Side-chain replacements in a minibinder against a Eurotiomycetes serine hydrolase domain-containing protein

The starting design was a 63-residue minibinder, built from a helix and several strands, that had no reliably predicted placement on its target, a serine hydrolase domain-containing protein from Eurotiomycetes. Nothing here was measured; all structures and effects on binding were computed.

Target sequence: MTILCLHGGFGSAKSFEIQLDPLTSVYQSLYPEISFHYIDGGHRSDAPPESQGYFGPPPHYRFLEHDGIERSDDIMHRIRQLPRGATAEDTMRVLMNEHAMMSAACVREALDRLFRILDENPEIDGVLGFSEGATVASTLLLEEERLVRETGRRRRLQYGVFLAGWSPLRIVGDRVKGCVADECEDIIEVPTCHIIGANDPYVDGTMALYGMCDPDTAIMFDHGKGHTIPRDVATMKEAAEGIEQTRRRGIAAADA

Starting binder sequence: MEFTFAFSARADSPDAAERFGRRLFRQVEHLVEYGLSNGYEVTVIIEYSPEAQGLYATIIWRG

Predicted structure:
Amino acid sequence: MTILCLHGGFGSAKSFEIQLDPLTSVYQSLYPEISFHYIDGGHRSDAPPESQGYFGPPPHYRFLEHDGIERSDDIMHRIRQLPRGATAEDTMRVLMNEHAMMSAACVREALDRLFRILDENPEIDGVLGFSEGATVASTLLLEEERLVRETGRRRRLQYGVFLAGWSPLRIVGDRVKGCVADECEDIIEVPTCHIIGANDPYVDGTMALYGMCDPDTAIMFDHGKGHTIPRDVATMKEAAEGIEQTRRRGIAAADA
Amino acid sequence: MEFTFAFSARADSPDAAERFGRRLFRQVEHLVEYGLSNGYEVTVIIEYSPEAQGLYATIIWRG
Repeated sequence: MTILCLHGGFGSAKSFEIQLDPLTSVYQSLYPEISFHYIDGGHRSDAPPESQGYFGPPPHYRFLEHDGIERSDDIMHRIRQLPRGATAEDTMRVLMNEHAMMSAACVREALDRLFRILDENPEIDGVLGFSEGATVASTLLLEEERLVRETGRRRRLQYGVFLAGWSPLRIVGDRVKGCVADECEDIIEVPTCHIIGANDPYVDGTMALYGMCDPDTAIMFDHGKGHTIPRDVATMKEAAEGIEQTRRRGIAAADA
Repeated sequence: MEFTFAFSARADSPDAAERFGRRLFRQVEHLVEYGLSNGYEVTVIIEYSPEAQGLYATIIWRG
């Protein structure tokens, strides 16, 4: 029983394992049969030198190539210019649909790579992601829902865990769109655990992702901080219990 | 400290209102329960906009 772990932008398998260690250490002390499988993103993309204090030393990777994409501070500037009272769905439409950040080919390539990893690692039965990795994880889950429905694919991923993620992406023709709950009929039907920071400047994206998940099985845990993974033991124990509840529920539904 | 979460649901037909509204109200329920469990004061504002043909929810946590 193995959880596929997807790092954030400017991350790596190695750095994410270190970043997640407070959570995985508590988790494995409570549930020693669970393993974590870390991968690097498919594209080398080093953080600028001025931000390497935050992201650590290179090499850094991304799962998605951002064609002509503005810097993240430009994204926060656009969020601050949204009308007062903008919904999570409106925020995602402005940030993801109107300012196409990735090509359809890039998203297709990332999904194809991840499905190959699932095929090569049959012990993987769930996915966890942080930031960009959470968006990629939710995109993978939503695409698997489509494949199960349209091709009869045997479901491989039975649950999802998202830390500070955004709406899943969908390929429509040669374009990429963010999926938002007030217009997208499809949902992530497996149980999900949403670890959020209410003080995260990107929290609208996290709420939009939450809305794309089955409301009867999605659970939420707010650590009360920003765009980060908290490190204190008490918070990590609550998070680990939420993840295990989600995992058990997903496995039970698959066996039914 | 104050946090605001706002969502919408399409309500341009009875069928859309039921499907998207159910998802919206589950989000509201979970944010209310979680906010109260963590000691926040919680305010919920629900509005139907005939002009937008949409349901709107705003949840405010004050702690």

Each step made one replacement in the baseline, the best design up to that point.

In the first step, F3Y did not alter the predicted association with the target relative to the baseline. It added a hydroxyl to an aromatic ring on the binder's first strand. Neither version could be placed with confidence, so their contacts could not be compared, and Phe3 was kept.

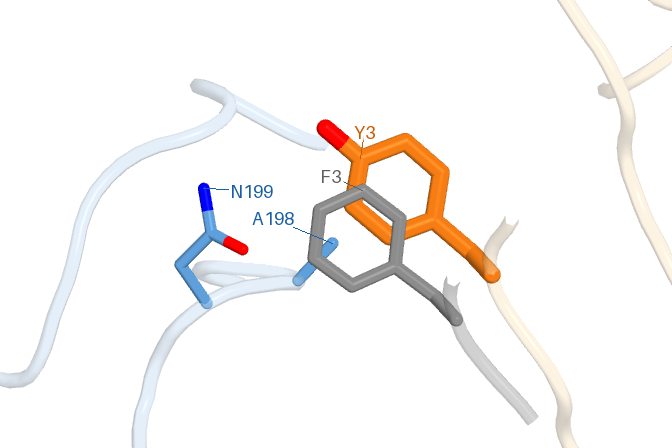
The F3Y replacement, with the old side chain in gray, the new one in orange, and target residues Ala198 and Asn199 in blue. These views use one predicted model apiece and draw its polar contacts as dashes; the text counts only contacts that most of the models share.

By the model's reckoning, the R23S variant was a weaker binder than the baseline. A long, positively charged side chain on the binder's helix became a short, neutral one. With both placements uncertain, no particular contact could account for the loss. Arg23 stayed.

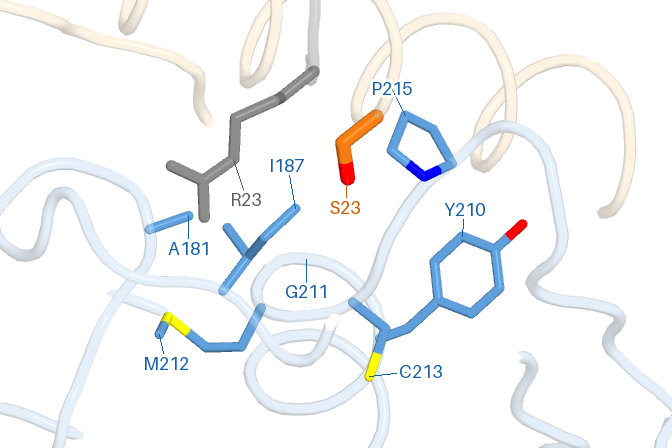
R23S, shown with target residues including Ala181, Ile187, Tyr210 and Gly211.

R22T, at the neighboring helix position, had a neutral influence on predicted binding. The binder still lacked a well-defined position, but the result suggested that this arginine mattered less than Arg23. The baseline was unchanged.

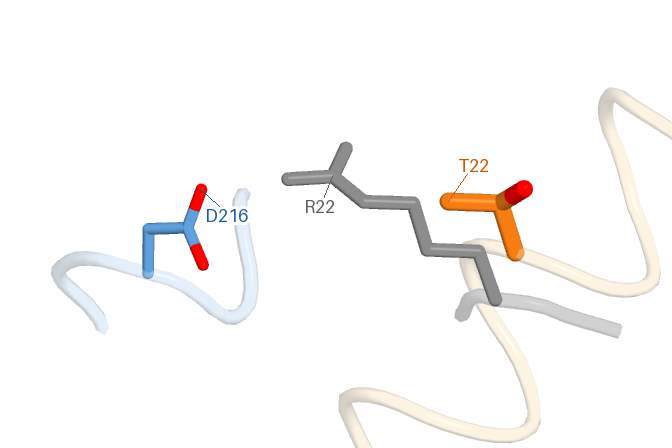
R22T, shown with target residue Asp216.

For Q27T, the prediction was better binding. The design with Gln27 had no dependable placement, whereas Thr27 on the binder's helix rested against target Tyr210. The compact, branched side chain of threonine may have let the helix settle against the aromatic ring more readily than the longer glutamine did. Q27T was carried forward.

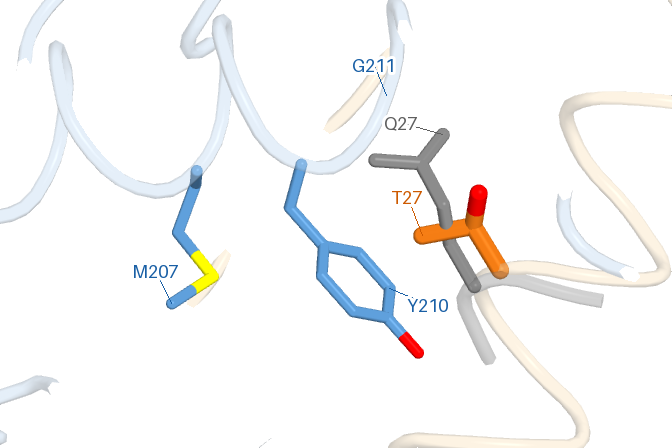
Q27T, shown with target residues Met207, Tyr210 and Gly211.

Relative to this baseline, G54K greatly strengthened the predicted association. Gly54, on the binder's third strand, had made no persistent contact with the target. Lys54 formed a salt bridge with target Asp182, although it also approached the like charge of target Arg93. Meanwhile, binder Arg10 exchanged its own proximity to Arg93 for a salt bridge with target Glu185, and binder Ser8 lost its packing against target Thr87 and a hydrogen bond to target Glu89. The new charge pairs with this acidic loop probably outweighed those costs. G54K joined the baseline.

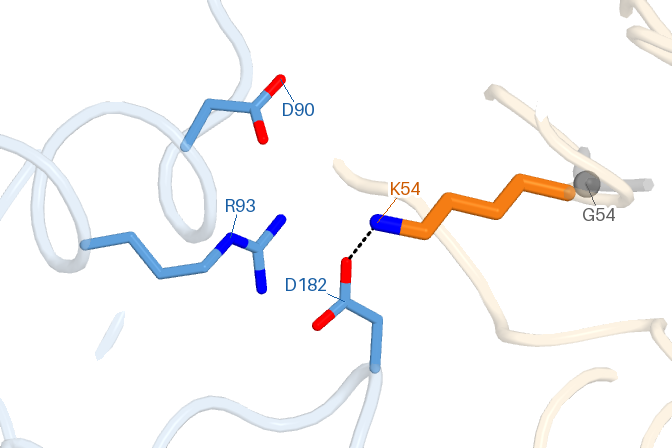
G54K, shown with target residues Asp90, Arg93 and Asp182.

The F20Y variant was computed to be a weaker binder than the baseline. Phe20 on the binder's helix had lain along target Asp182, Glu183, Cys184 and Glu185, while Tyr20 packed only against Glu185. Binder Phe7 also lost contact with target Glu89. Polar as the loop was, it seemed unable to accommodate the added hydroxyl without displacing the ring. Phe20 was retained.

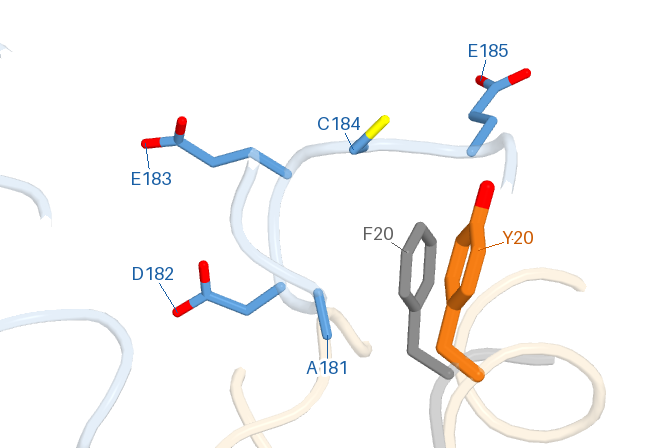
F20Y, shown with target residues Ala181 through Glu185.

N38R, farther along the binder's helix, favored binding in the model. Asn38 had not engaged the target consistently, but Arg38 formed a salt bridge with Glu238 on a target helix. Arginine presumably supplied both the reach and the positive charge that asparagine lacked. N38R was carried forward.

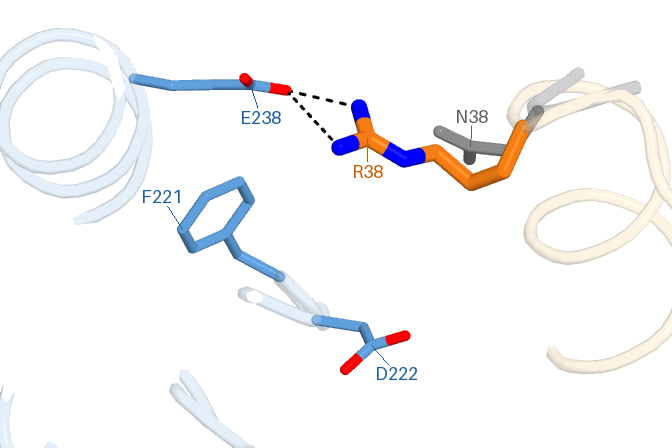
N38R, shown with target residues Phe221, Asp222 and Glu238.

For F7V, the prediction was far worse binding. Phe7 on the binder's first strand had packed against target Ala88, Glu89 and Met207, whereas Val7 only grazed target Thr87, Ala88 and Glu89. Binder Arg23 also lost its hydrogen bonds to the target backbone at Ala181 and Glu185, along with its packing against Ile187. New contacts, from binder Phe5, Ser8 and Arg23 to target Val203, Glu89 and Gly211 respectively, did not compensate. Valine suits a strand, but it was probably too small to fill the space left by the ring. Phe7 stayed.

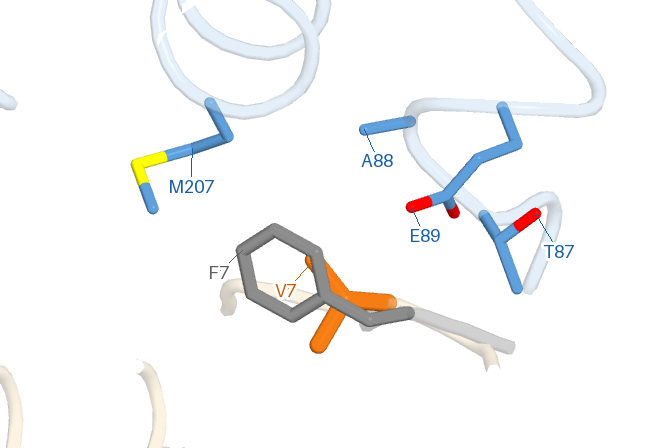
F7V, shown with target residues Thr87, Ala88, Glu89 and Met207.

Compared with the baseline, Y34M weakened the modelled association. Tyr34 on the binder's helix had covered target Met220, Phe221 and Asp222 and hydrogen-bonded to the Asp222 backbone. Met34 kept only the contact with Met220. Binder Phe5 and Arg38 picked up contacts with that same target residue, while binder Phe3 lost touch with target Asn199. This target strand appeared to suit a broad ring with a polar tip, which methionine could not supply. Tyr34 was kept.

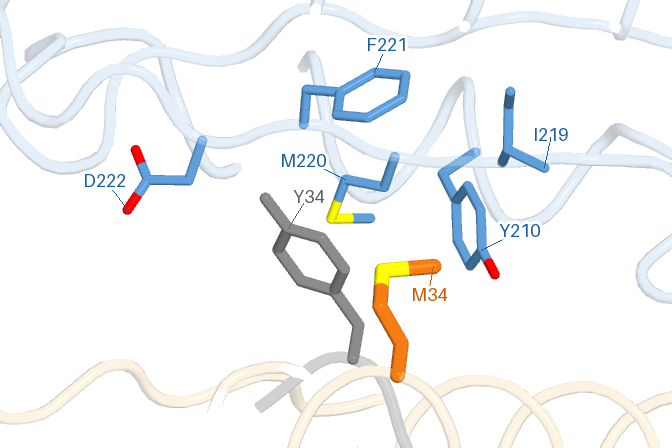
Y34M, shown with target residues Tyr210 and Ile219 through Asp222.

The model judged the S8E variant a weaker binder than the baseline. Ser8 on the binder's first strand had hydrogen-bonded to target Asp182 and, through its own backbone, to target Glu89. Glu8 kept the backbone bond, packed against target Thr87 and Glu89, hydrogen-bonded to Thr87 and formed a salt bridge with target Arg93. However, it also brought negative charge near target Asp90 and Asp182. Binder Lys54 lost its salt bridge and binder Phe20 part of its packing, although binder Arg10 and His30 gained contacts. Repulsion and the disturbance of neighboring residues probably cost more than the additions returned, and Ser8 remained.

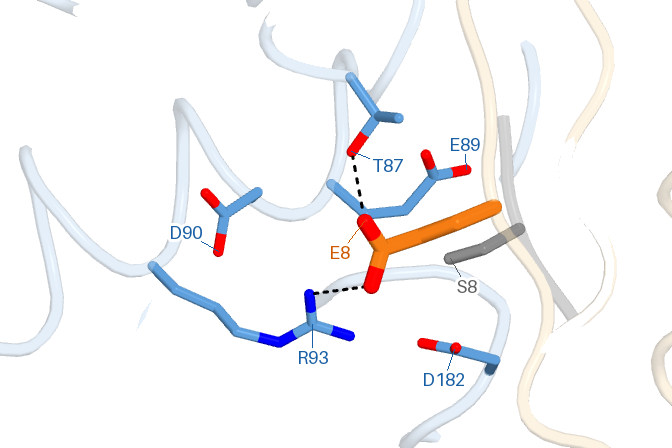
S8E, shown with target residues Thr87, Glu89, Asp90, Arg93 and Asp182.

T27E on the binder's helix strongly disfavored predicted binding. Glu27 rested against target Tyr210 as Thr27 had, and binder Leu31 gained contact with target Met207, so the contacts did not explain the large loss. Because glutamine had also fared worse than threonine here, a long polar side chain may have been a poor fit, and partly burying a charge could have added a penalty. Thr27 was retained.

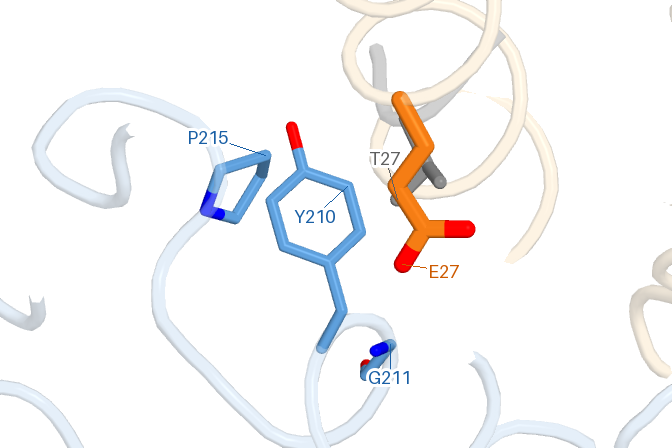
T27E, shown with target residues Tyr210, Gly211 and Pro215.

For H30R, the computed verdict was better binding. On the binder's helix, both His30 and Arg30 packed against target Pro215 and hydrogen-bonded to its backbone, leaving the gain without a clear structural cause. One possibility was that a full positive charge suited the acidic surroundings, which included target Asp216. H30R entered the baseline.

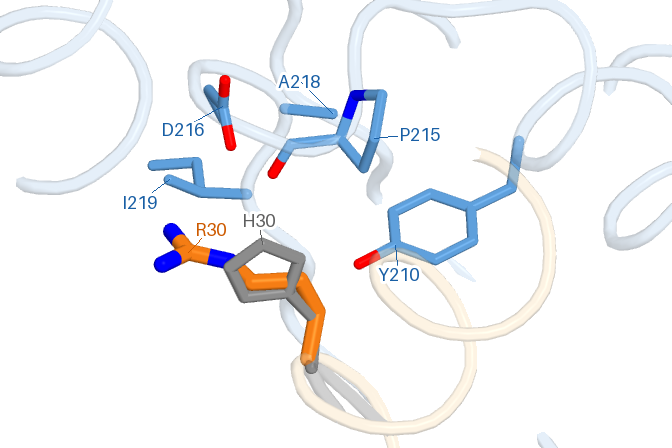
H30R, shown with target residues Tyr210, Pro215, Asp216, Ala218 and Ile219.

Against the updated baseline, S8D weakened the predicted association. Binder Asp8 kept the backbone hydrogen bond to target Glu89 and added local packing and a hydrogen bond to target Thr87. It lost serine's bond to target Asp182, however, and sat near the like charges of target Glu89, Asp90 and Asp182. Binder Arg10 lost its salt bridge and binder Phe20 some packing, while binder Leu31 gained contact with target Met207. That acids of both lengths fared worse pointed to charge as the likely problem. Ser8 was again kept.

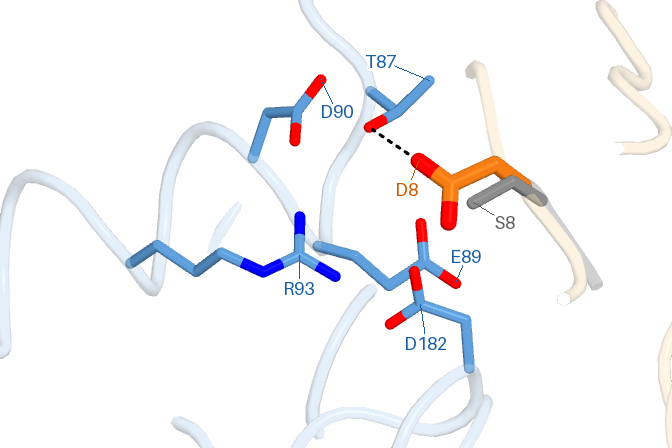
S8D, shown with target residues Thr87, Glu89, Asp90, Arg93 and Asp182.

In the model, the R10K variant was about as good a binder as the baseline. Arg10 on the binder's first strand had formed a salt bridge with target Glu185, whereas Lys10 only brushed target Asp182 and Glu183. A positive charge near the acidic loop may have been sufficient without that specific pairing. The baseline kept Arg10.

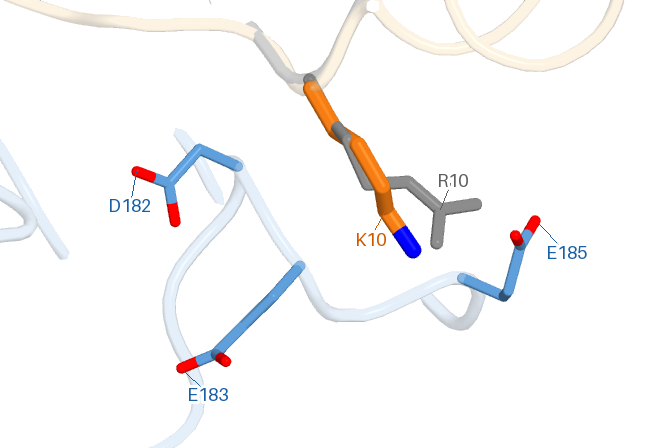
R10K, shown with target residues Asp182, Glu183 and Glu185.

R26Y on the binder's helix was predicted to disfavor binding. Arg26 had leaned on target Pro215 and formed a salt bridge with target Asp216. Tyr26 packed against both and hydrogen-bonded to Asp216, but a neutral hydroxyl was apparently an inadequate substitute for the charge. Arg26 stayed.

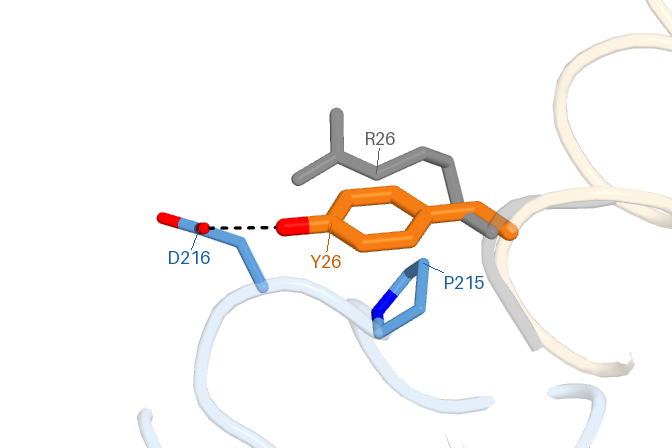
R26Y, shown with target residues Pro215 and Asp216.

The best design overall was Q27T/H30R/N38R/G54K. It ranked far above the starting design in predicted binding, and its interface was modelled with confidence.

Final binder sequence: MEFTFAFSARADSPDAAERFGRRLFRTVERLVEYGLSRGYEVTVIIEYSPEAQKLYATIIWRG

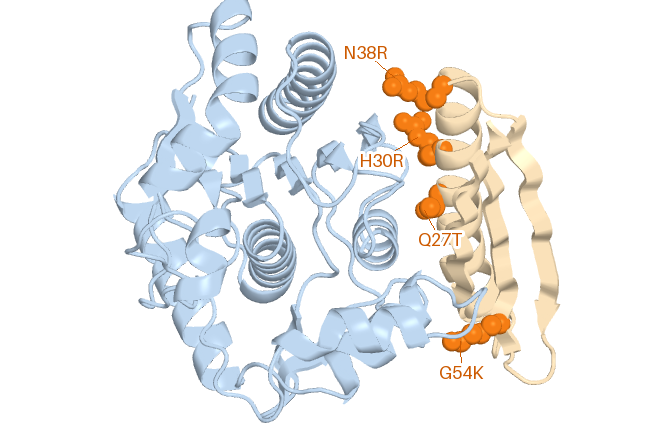
The final complex, with the target in pale blue, the binder in pale orange, and the side chains that differ from the start as orange spheres.

Taken together, the predictions favored aromatic packing supported by positive charges facing the target's acidic residues. The preferred rings on the binder were Phe7 against target Ala88, Glu89 and Met207, Phe20 along the target loop from Asp182 to Glu185, and Tyr34 on the target strand from Met220 to Asp222. Compact Thr27 was preferred against target Tyr210. Binder Lys54, Arg26 and Arg38 paired with target Asp182, Asp216 and Glu238, respectively. Arginine was also favored at binder position 30, beside target Pro215, and at position 23, where in the final model it hydrogen-bonded to the target backbone at Ala181, Cys184 and Glu185. Binder position 10 accepted either arginine or lysine, and position 8 did best with small, neutral serine. The predictions argued against acidic side chains at binder positions 8 and 27, removal of the rings at 7 and 34, a hydroxyl on the ring at 20, and loss of the arginines at 23 and 26.